The target is a HicB-like antitoxin domain-containing protein from a toxin-antitoxin system: MQFTVRLEESEEGGYTAQCLELPAAISEGDTKEEALENIKEAIQLVLEVTREQSQVLGEVTKVDVPIA

The starting binder is an antibody Fv: VH: EVQLVQSGAEVKKPGASVKVSCKASGIRSITYMIHWVRQAPGQGLEWIGGILTYWGDTFYRRKFQGRVTMTADTSTSTVYMELSSLRSEDTAVYYCARKQALGGEKKVYWGQGTLVTVSS VL: DVQVTQSPSSLSASVGDRVTITCRSSQSALDEYGKYTLSWYLHKPGKAPQLLIYEASNRASGVPDRFSGSGSGTDFTLTISSLQPEDFATYYCQQSPAISGTFGQGTKVEIK

Modelled complex:
């Protein structure tokens, strides 16, 4: 599964990464590669949080969303 | 390296509240989860709840809902757990923990524990 | 809430013994991605718990290979193939399907 990540150089050097589809997922790293690796953990965590909230209310499933 | 450092031991009377801190260092994600677990004397481990930092979403075991409040201060990388209406049964060592899944490895980092004693 | 039950509650064993501890969850531990959400921990008095096994069968970093996990569905087993002096401790399974987690009541492994 792929996600869109915005990278920004921080004032202290290094990079901050944020997932655009899941804005709650934010990480940092000393290099672009490190920040991109670290964001994967943050994304997985946000998906787990969503699943916890959904499991209280029912099953989780996937749908395709056509883009007009 | 990830480190979690908790506030010191506390002695409280029944009906009071306690607020335990957990300061995190070495974490490269801005968004992360801190769990709280306790062990009363002679008892097993008990999960209390967790907080998603930065956004502040909280998840509490039903048993503790209404008595527990978890907050986070992102500027100091510190999470707090406050337990109110204390009873003698709340006497326990309280741990904060962070689960990490990075590079195909899973690790759990624990704070050193905070003894909370509730006595008259 | 998920309920988690361990068996036995305690056992006595000697160094070199094979030890088996079982864990049963009230709900399936298999998530929608085919991963088990069951973990095993070791806990000694005065120390923080230590992760031994995650995803039912994966050893955590630094855990000796005498520890192994197995099982599926709702029934899981921790095996210590040859008990060592440092293995006398209390063992917990934890079922954590997403964020919320439930520990079993624990199994105390004592020296005979």
């Amino acid at each position: 599964m792929q996600f869109t990540v915005r990278l920004e150089e921080s004032e202290e050097g290094g990079y901050t990464a944020q997932c655009l589809e899941l804005p709650a997922a934010i990480s940092e790293g000393d290099t672009k590669e490190e920040a991109l690796e670290n964001i994967k953990e943050a994304i997985q965590l946000v998906l787990e949080v969503t699943r916890e909230q959904s499991q209280v209310l029912g099953e989780v499933t996937k749908v395709d969303v056509p883009i007009a | 390296e990830v480190q979690l450092v908790q506030s010191g031991a506390e002695v409280k009377k029944p009906g009071a509240s306690v607020k335990v801190s957990c300061k995190a260092s070495g974490i490269r994600s801005i968004t992360y989860m801190i769990h709280w677990v306790r062990q009363a004397p002679g008892q097993g481990l008990e999960w209390i709840g967790g907080i998603l930092t930065y956004w502040g979403d909280t998840f509490y075991r039903r048993k503790f809902q209404g008595r527990v409040t978890m907050t986070a201060d992102t500027s100091t990388s510190t999470v707090y757990m406050e337990l109110s209406s204390l009873r003698s049964e709340d006497t326990a060592v309280y741990y904060c923990a962070r689960k990490q899944a990075l590079g195909g490895e899973k690790k759990v980092y624990w704070g050193q524990g905070t003894l909370v004693t509730v006595s008259s | 809430d998920v309920q988690v039950t361990q068996s036995p509650s305690s056992l006595s064993a000697s160094v070199g013994d094979r030890v088996t501890i079982t864990c049963r969850s009230s709900q399936s531990a298999l998530d929608e991605y085919g991963k088990y959400t069951l973990s095993w921990y070791l806990h000694k008095p005065g120390k923080a718990p230590q992760l031994l096994i995650y995803e039912a069968s994966n050893r955590a970093s630094g855990v000796p290979d005498r520890f192994s996990g197995s099982g599926s569905g709702t029934d899981f087993t921790l095996t210590i193939s040859s008990l060592q002096p440092e293995d006398f401790a209390t063992y917990y399974c934890q079922q954590s399907p997403a964020i919320s987690g439930t520990f079993g009541q624990g199994t105390k492994v004592e020296i005979k």

The site has two parts. A target loop around Ala24 leads into a strand running from Ile26 to Gly29. Nearby, a helix presents acidic Glu41, hydrophobic Leu45 and Val49, and then Arg51 and Glu52.

Binder residues are labelled VH or VL, and numbering is sequential along each chain. All structures and binding effects described here, however plausible, are computed predictions rather than measurements. Each round is compared with the reference, the best design so far, beginning with the starting Fv.

## Round 1: VH Arg28Glu

If VH Arg28Glu is made, predicted binding stays about the same. This CDR-H1 residue trades a salt bridge with target Asp30 for a hydrogen bond to Asn38, while its backbone still pairs with target Glu28. That pairing needs no particular side chain, which may explain why reversing the charge is tolerated. The reference is unchanged.

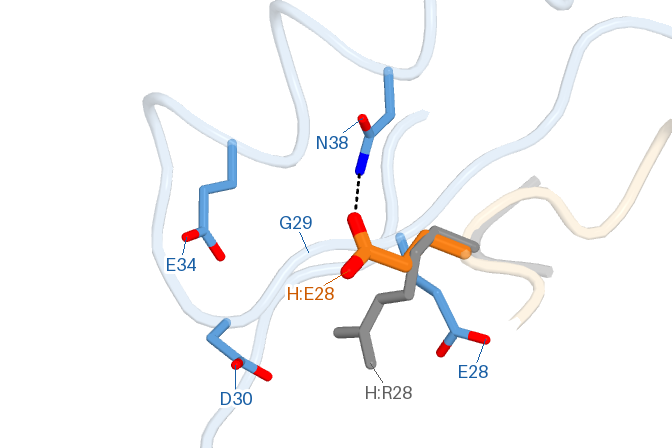
VH Arg28Glu, with the old side chain gray, the new one orange, and target residues including Glu28, Asp30 and Asn38 blue. These views use one predicted model apiece and draw its polar contacts as dashes; only those that persist from model to model count as bonds in the text.

## Round 2: VH Leu52Tyr

The VH Leu52Tyr change sharply decreases predicted affinity. The CDR-H2 leucine rests against target Leu45 and Val49, whereas the variant cannot be placed reliably on the target. An aromatic ring is probably too bulky for this space, and leucine stays.

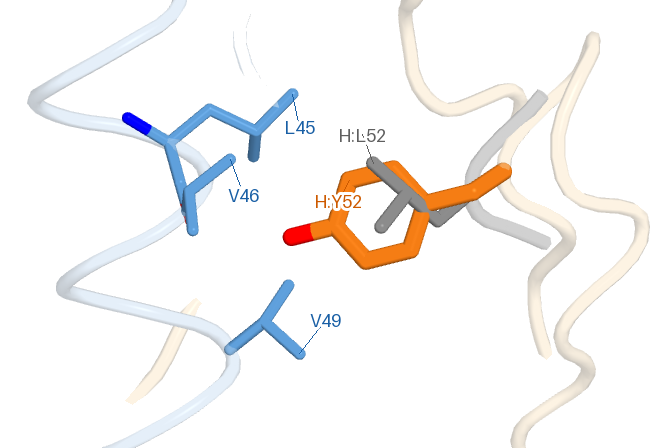
VH Leu52Tyr, overlaid on the reference pose beside target Leu45, Val46 and Val49.

## Round 3: VL Pro97Met/Ile99Lys/Ser100Tyr

With VL Pro97Met/Ile99Lys/Ser100Tyr applied, binding is expected to be reduced. The original CDR-L3 residues hydrogen-bond to target Arg51 and Glu52, and the isoleucine also covers Glu48 and Val49. The variant's position is uncertain. Placing a charge against target Val49 may be costly, but the three changes cannot be separated, and none is kept.

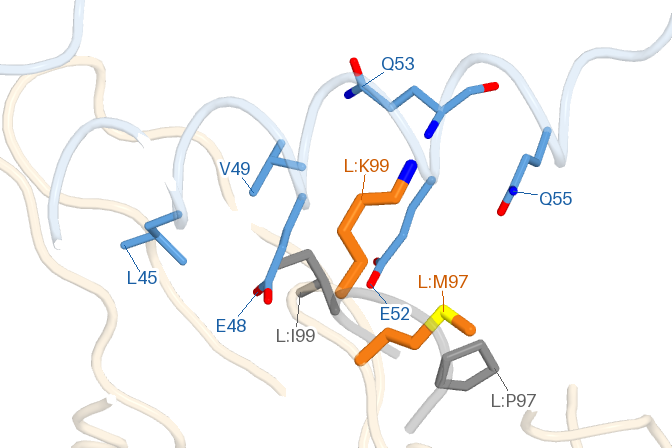
VL Ile99Lys and Pro97Met, with target Glu48, Val49 and Glu52.

## Round 4: VH Gln100Arg

Modelled with the target, the VH Gln100Arg variant appears to be a stronger binder. The CDR-H3 glutamine only grazes target Glu41. Arginine, longer and positively charged, forms a salt bridge with it, joining the one from VH Arg98. This second charge pair is the likely source of the gain, although contacts also shift elsewhere. The variant becomes the reference.

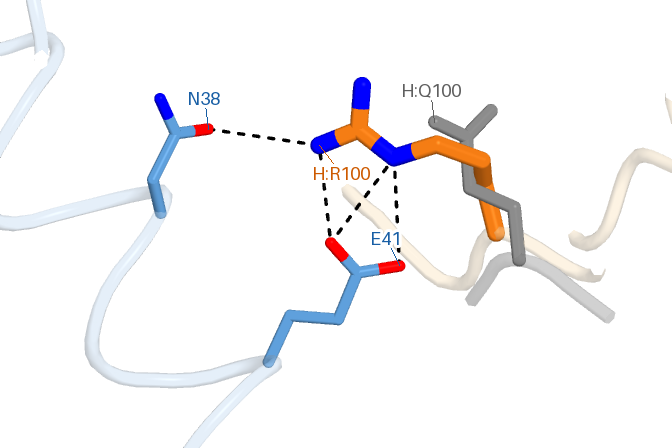
VH Gln100Arg, with target Asn38 and Glu41.

## Round 5: VH Ala101Tyr

For VH Ala101Tyr, the computed effect on binding is unfavorable. The backbone hydrogen bond from this CDR-H3 position to target Glu41 persists, and the ring adds no contact. Meanwhile, VH Arg28 loses its packing and salt bridge with target Glu28, so the cost may be indirect. Alanine is retained.

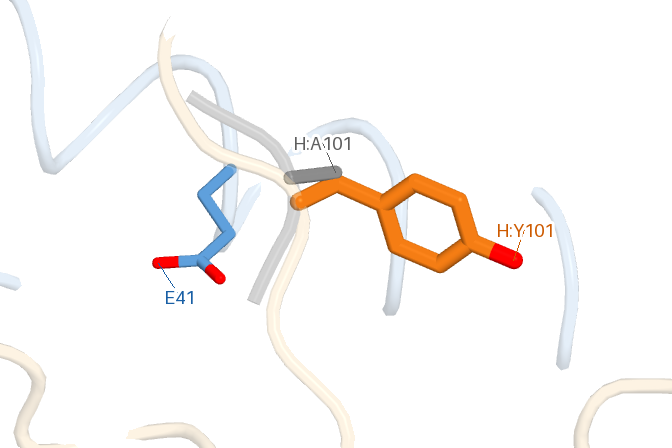
VH Ala101Tyr, beside target Glu41.

## Round 6: VH Arg28Leu/Thr31Tyr

If VH Arg28Leu/Thr31Tyr is introduced, binding is predicted to be severely compromised. In the reference, the arginine forms salt bridges with target Glu28 and Asp30, and the threonine hydrogen-bonds to the backbone of Ala24 and Ile26. No dependable complex emerges for the variant, which is dropped. Since VH position 28 tolerates glutamate, crowding by tyrosine is the likelier cause, though it is not tested alone.

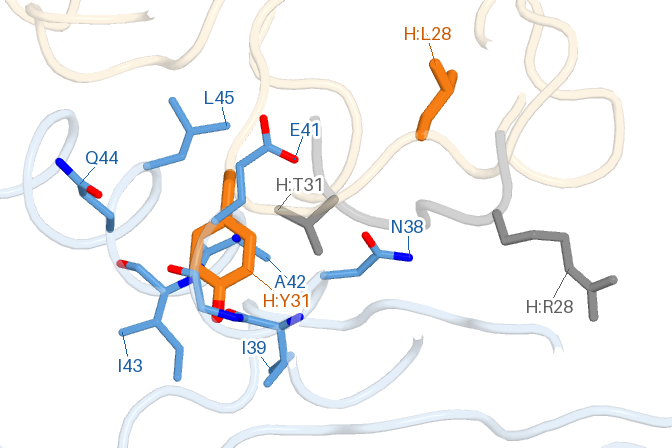
VH Arg28Leu/Thr31Tyr, overlaid on the reference pose with target residues Asn38 through Leu45.

## Round 7: VH Trp55Asn/VL Pro97Ser

Together, VH Trp55Asn/VL Pro97Ser leave predicted affinity essentially unaltered. In CDR-H2, asparagine gives up most of the tryptophan's contact with target Ala24. In CDR-L3, serine hydrogen-bonds to target Glu52, against which proline simply rests. Either both original side chains are dispensable or losses and gains cancel. Neither change is carried forward.

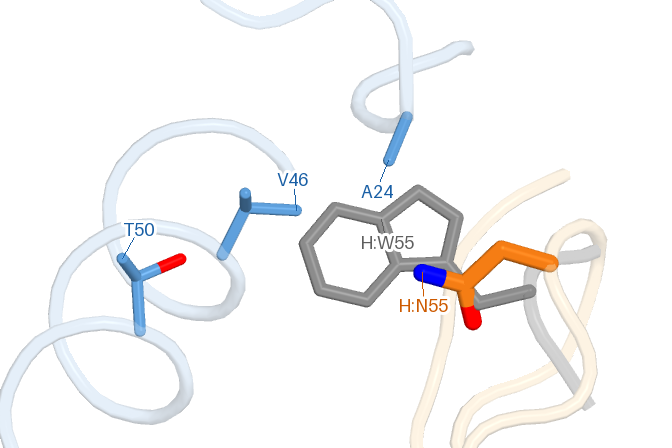
VH Trp55Asn, with target Ala24, Val46 and Thr50.

## Round 8: VH Leu52Met/Tyr54Leu/Asp57Glu

With VH Leu52Met/Tyr54Leu/Asp57Glu in place, modelled binding is greatly reduced. In the reference CDR-H2, leucine meets target Leu45, tyrosine lies against Ala24 and Ile26, and aspartate scarcely reaches Gln53. The variant has no well-defined binding geometry, perhaps because two hydrophobic contacts are reshaped at once. The reference stands.

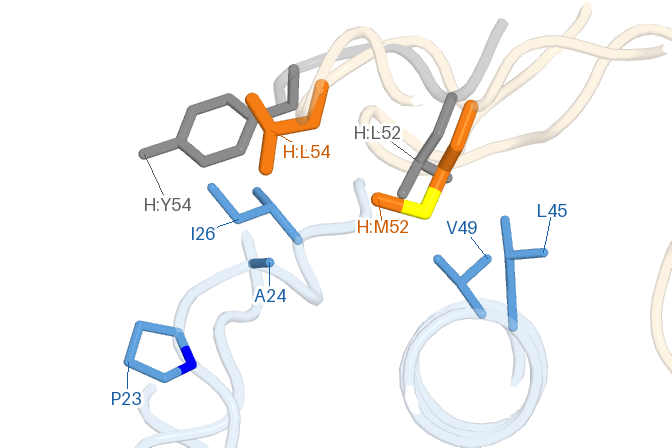
VH Tyr54Leu and Leu52Met, with target Ala24, Ile26, Leu45 and Val49.

## Round 9: VH Asp57Thr/Lys99His

The VH Asp57Thr/Lys99His variant is modelled as a far weaker binder and cannot be positioned with confidence. The CDR-H2 aspartate and CDR-H3 lysine make only marginal contact with target Gln53 and Glu41, respectively, so the contacts do not explain the result. Either residue might support the shape of its loop, and both are retained.

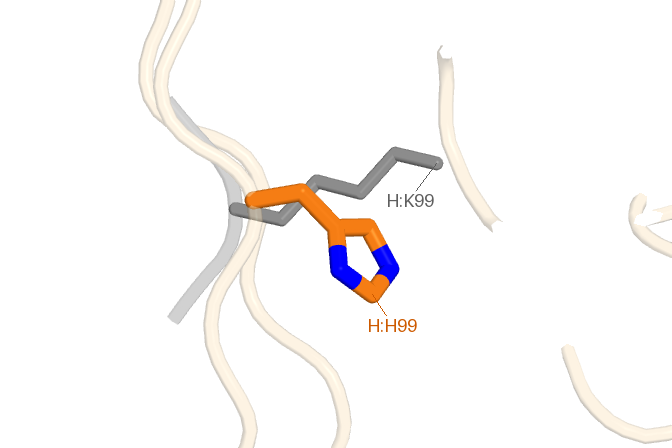
VH Lys99His, overlaid on the reference pose, with no target residue near enough to draw.

## Round 10: VL Glu32Asp

The predicted effect of VL Glu32Asp on binding is neutral. The shorter acid in CDR-L1 keeps both the packing and the salt bridge with target Arg51, which VL Tyr33 now also contacts. Side-chain length seems to matter little here, and the reference is unchanged.

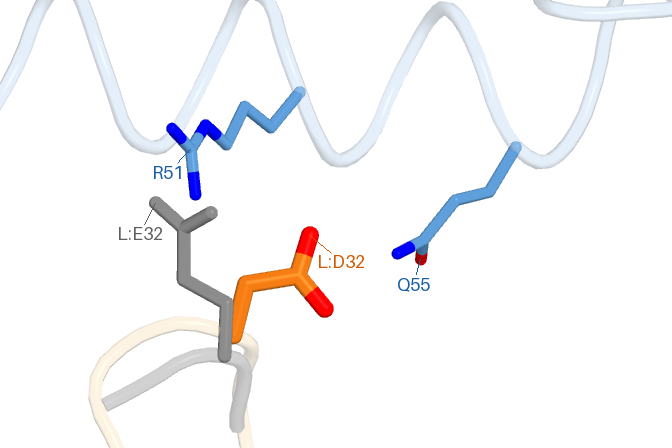
VL Glu32Asp, with target Arg51 and Gln55.

## Round 11: VH Ala101Pro/VL Ala98Pro

If VH Ala101Pro/VL Ala98Pro is made, binding is expected to suffer greatly. Both alanines form backbone hydrogen bonds, the VH residue with target Glu41 and the VL residue with Glu52. The variant yields no trustworthy complex and is set aside. Proline lacks an amide hydrogen and restricts the backbone, so it could disturb either loop.

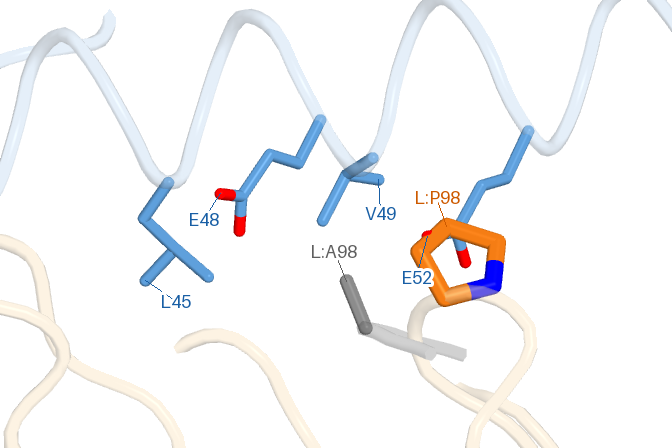
VL Ala98Pro, overlaid on the reference pose beside target Leu45, Glu48, Val49 and Glu52.

## Round 12: VH Leu52Gly/Ala101Pro

The VH Leu52Gly/Ala101Pro pair steeply lowers computed affinity and leaves the binding mode unresolved. Glycine removes the side chain that meets target Leu45, while proline again constrains CDR-H3 beside target Glu41. Either could be responsible, and neither is kept.

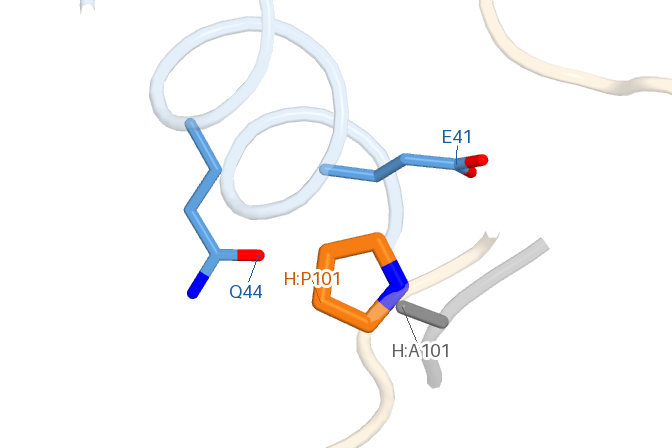
VH Ala101Pro, with target Glu41 and Gln44.

## Round 13: VH Thr31Ser/VH Asp57Glu/VL Ile99Arg

With VH Thr31Ser/VH Asp57Glu/VL Ile99Arg applied, predicted binding is much reduced, and no reliable arrangement is found. The VH changes are chemically conservative, one facing target Ala24 and Ile26, the other near Gln53. The VL change replaces an isoleucine that sits against target Val49, Glu52 and Gln53. As in round 3, a long cationic side chain may fit poorly there. However, every variant altering VH Asp57 also fares badly, so the cause remains open. The reference stands.

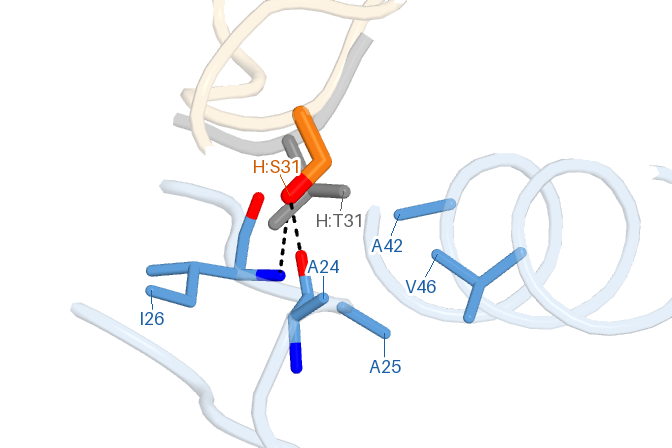
VH Thr31Ser, with target Ala24, Ala25, Ile26, Ala42 and Val46.

## Round 14: VH Thr31Val/Met33Ile

In the modelled complex, VH Thr31Val/Met33Ile appears to bind more strongly. Valine exchanges the threonine's hydrogen bonds for nonpolar contact with target Ile26, and isoleucine takes over the methionine's contact with target Leu45. The more rigid, branched isoleucine may suit that surface, but several contacts disappear elsewhere and the gain has no clear structural explanation. Both changes enter the reference.

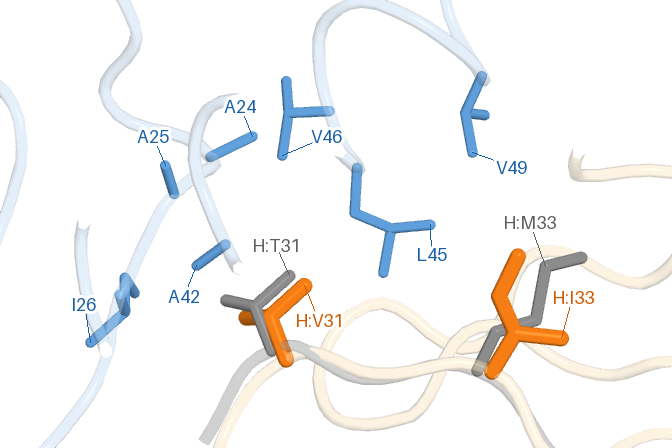
VH Thr31Val/Met33Ile, with target Ala24, Ile26, Leu45 and Val49.

## Round 15: VH Gly103Arg/VL Ile99Val

For VH Gly103Arg/VL Ile99Val, the expected effect on binding is unfavorable. The CDR-H3 arginine gains packing and a backbone hydrogen bond with target Glu37. The smaller valine still meets target Val49 and Glu52 but no longer reaches Gln53. Lost packing or the loss of glycine's flexibility may outweigh the new contacts, and the pair is dropped.

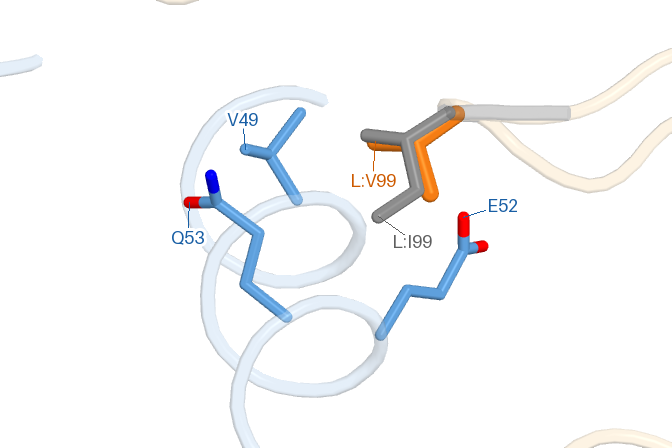
VL Ile99Val, with target Val49, Glu52 and Gln53.

## Round 16: VH Val31Thr/VH Trp55Pro/VL Glu32Ser

If VH Val31Thr/VH Trp55Pro/VL Glu32Ser is introduced, binding is predicted to improve. Threonine restores the hydrogen bonds to the backbone of target Ala24 and Ile26, and VH Arg28 and Ile30 regain backbone pairing with the target strand. Proline retains little contact with target Ala24, and serine gives up the salt bridge with Arg51. Better strand pairing plausibly outweighs those losses, although this round alone cannot assign credit. All three changes join the reference.

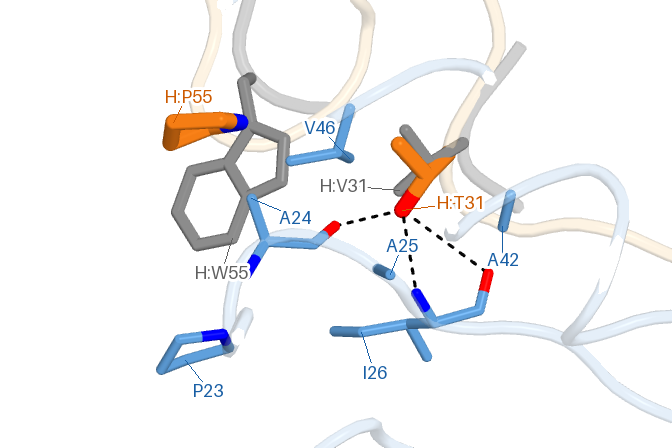
VH Val31Thr and Trp55Pro, with target Pro23, Ala24, Ala25 and Ile26.

## Round 17: VH Thr31Val

On its own, VH Thr31Val decreases predicted affinity. Valine touches target Ala42 but loses the hydrogen bonds to Ala24 and Ile26. Because the two side chains are similar in shape, the comparison points to the threonine hydroxyl. It also suggests that the gain in round 14 comes from VH Met33Ile, though the backgrounds differ. Threonine stays.

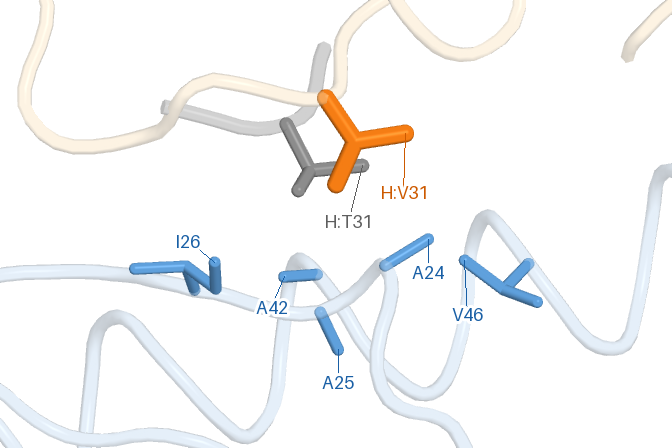
VH Thr31Val, with target Ala24, Ile26 and Ala42.

## Round 18: VH Ala101Lys

With VH Ala101Lys applied, computed binding is roughly maintained. The backbone hydrogen bond to target Glu41 is lost, and lysine only brushes that residue, forming no salt bridge. The hydrogen bond therefore seems dispensable, so any harm from proline at this position more likely involves loop shape. The change is not adopted.

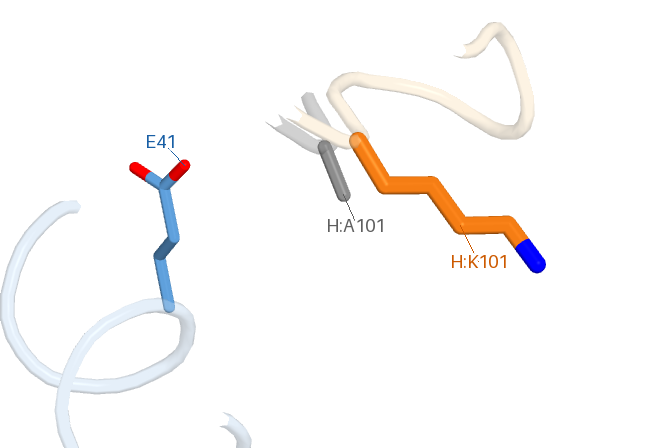
VH Ala101Lys, beside target Glu41.

## What the target wants from a binder

The best design overall is the reference from round 16: VH: EVQLVQSGAEVKKPGASVKVSCKASGIRSITYIIHWVRQAPGQGLEWIGGILTYPGDTFYRRKFQGRVTMTADTSTSTVYMELSSLRSEDTAVYYCARKRALGGEKKVYWGQGTLVTVSS VL: DVQVTQSPSSLSASVGDRVTITCRSSQSALDSYGKYTLSWYLHKPGKAPQLLIYEASNRASGVPDRFSGSGSGTDFTLTISSLQPEDFATYYCQQSPAISGTFGQGTKVEIK

It carries VH Met33Ile/Trp55Pro/Gln100Arg and VL Glu32Ser. It is predicted to bind far better than the starting Fv, and its interface is modelled with confidence.

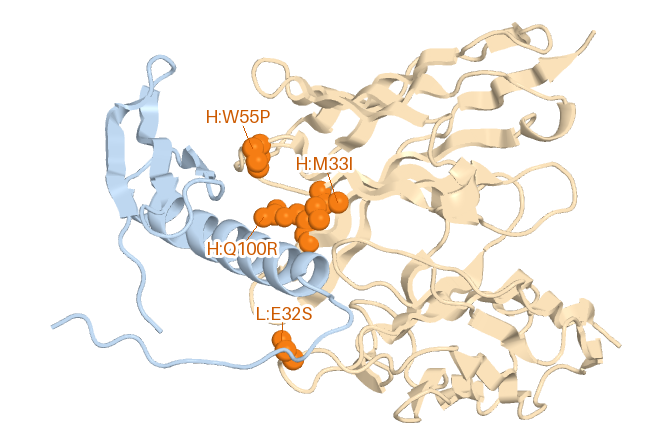
The final complex, with the target pale blue, the binder pale orange, and side chains that differ from the start as orange spheres.

Along the target strand, the predictions favor a CDR-H1 that pairs backbone to backbone with Ile26 and Glu28, with threonine at VH position 31 supplying a hydroxyl. At target Glu41, they favor arginine at VH position 100 alongside VH Arg98. Over the hydrophobic face of the helix, they favor medium-sized aliphatic side chains: VH Ile33 and Leu52 against target Leu45, and VL Ile99 against Val49. VH Tyr54 covers target Ala24 and Ile26, while the CDR-L3 backbone hydrogen-bonds to Glu52.

VH positions 28 and 55 and VL position 32 appear more permissive. The predictions argue directly against tyrosine at VH position 52 or 101 and valine at VH position 31. Combined changes give less certain warnings against a charged or smaller residue at VL position 99, proline at VH position 101 or VL position 98, and replacement of VH Asp57 or Lys99.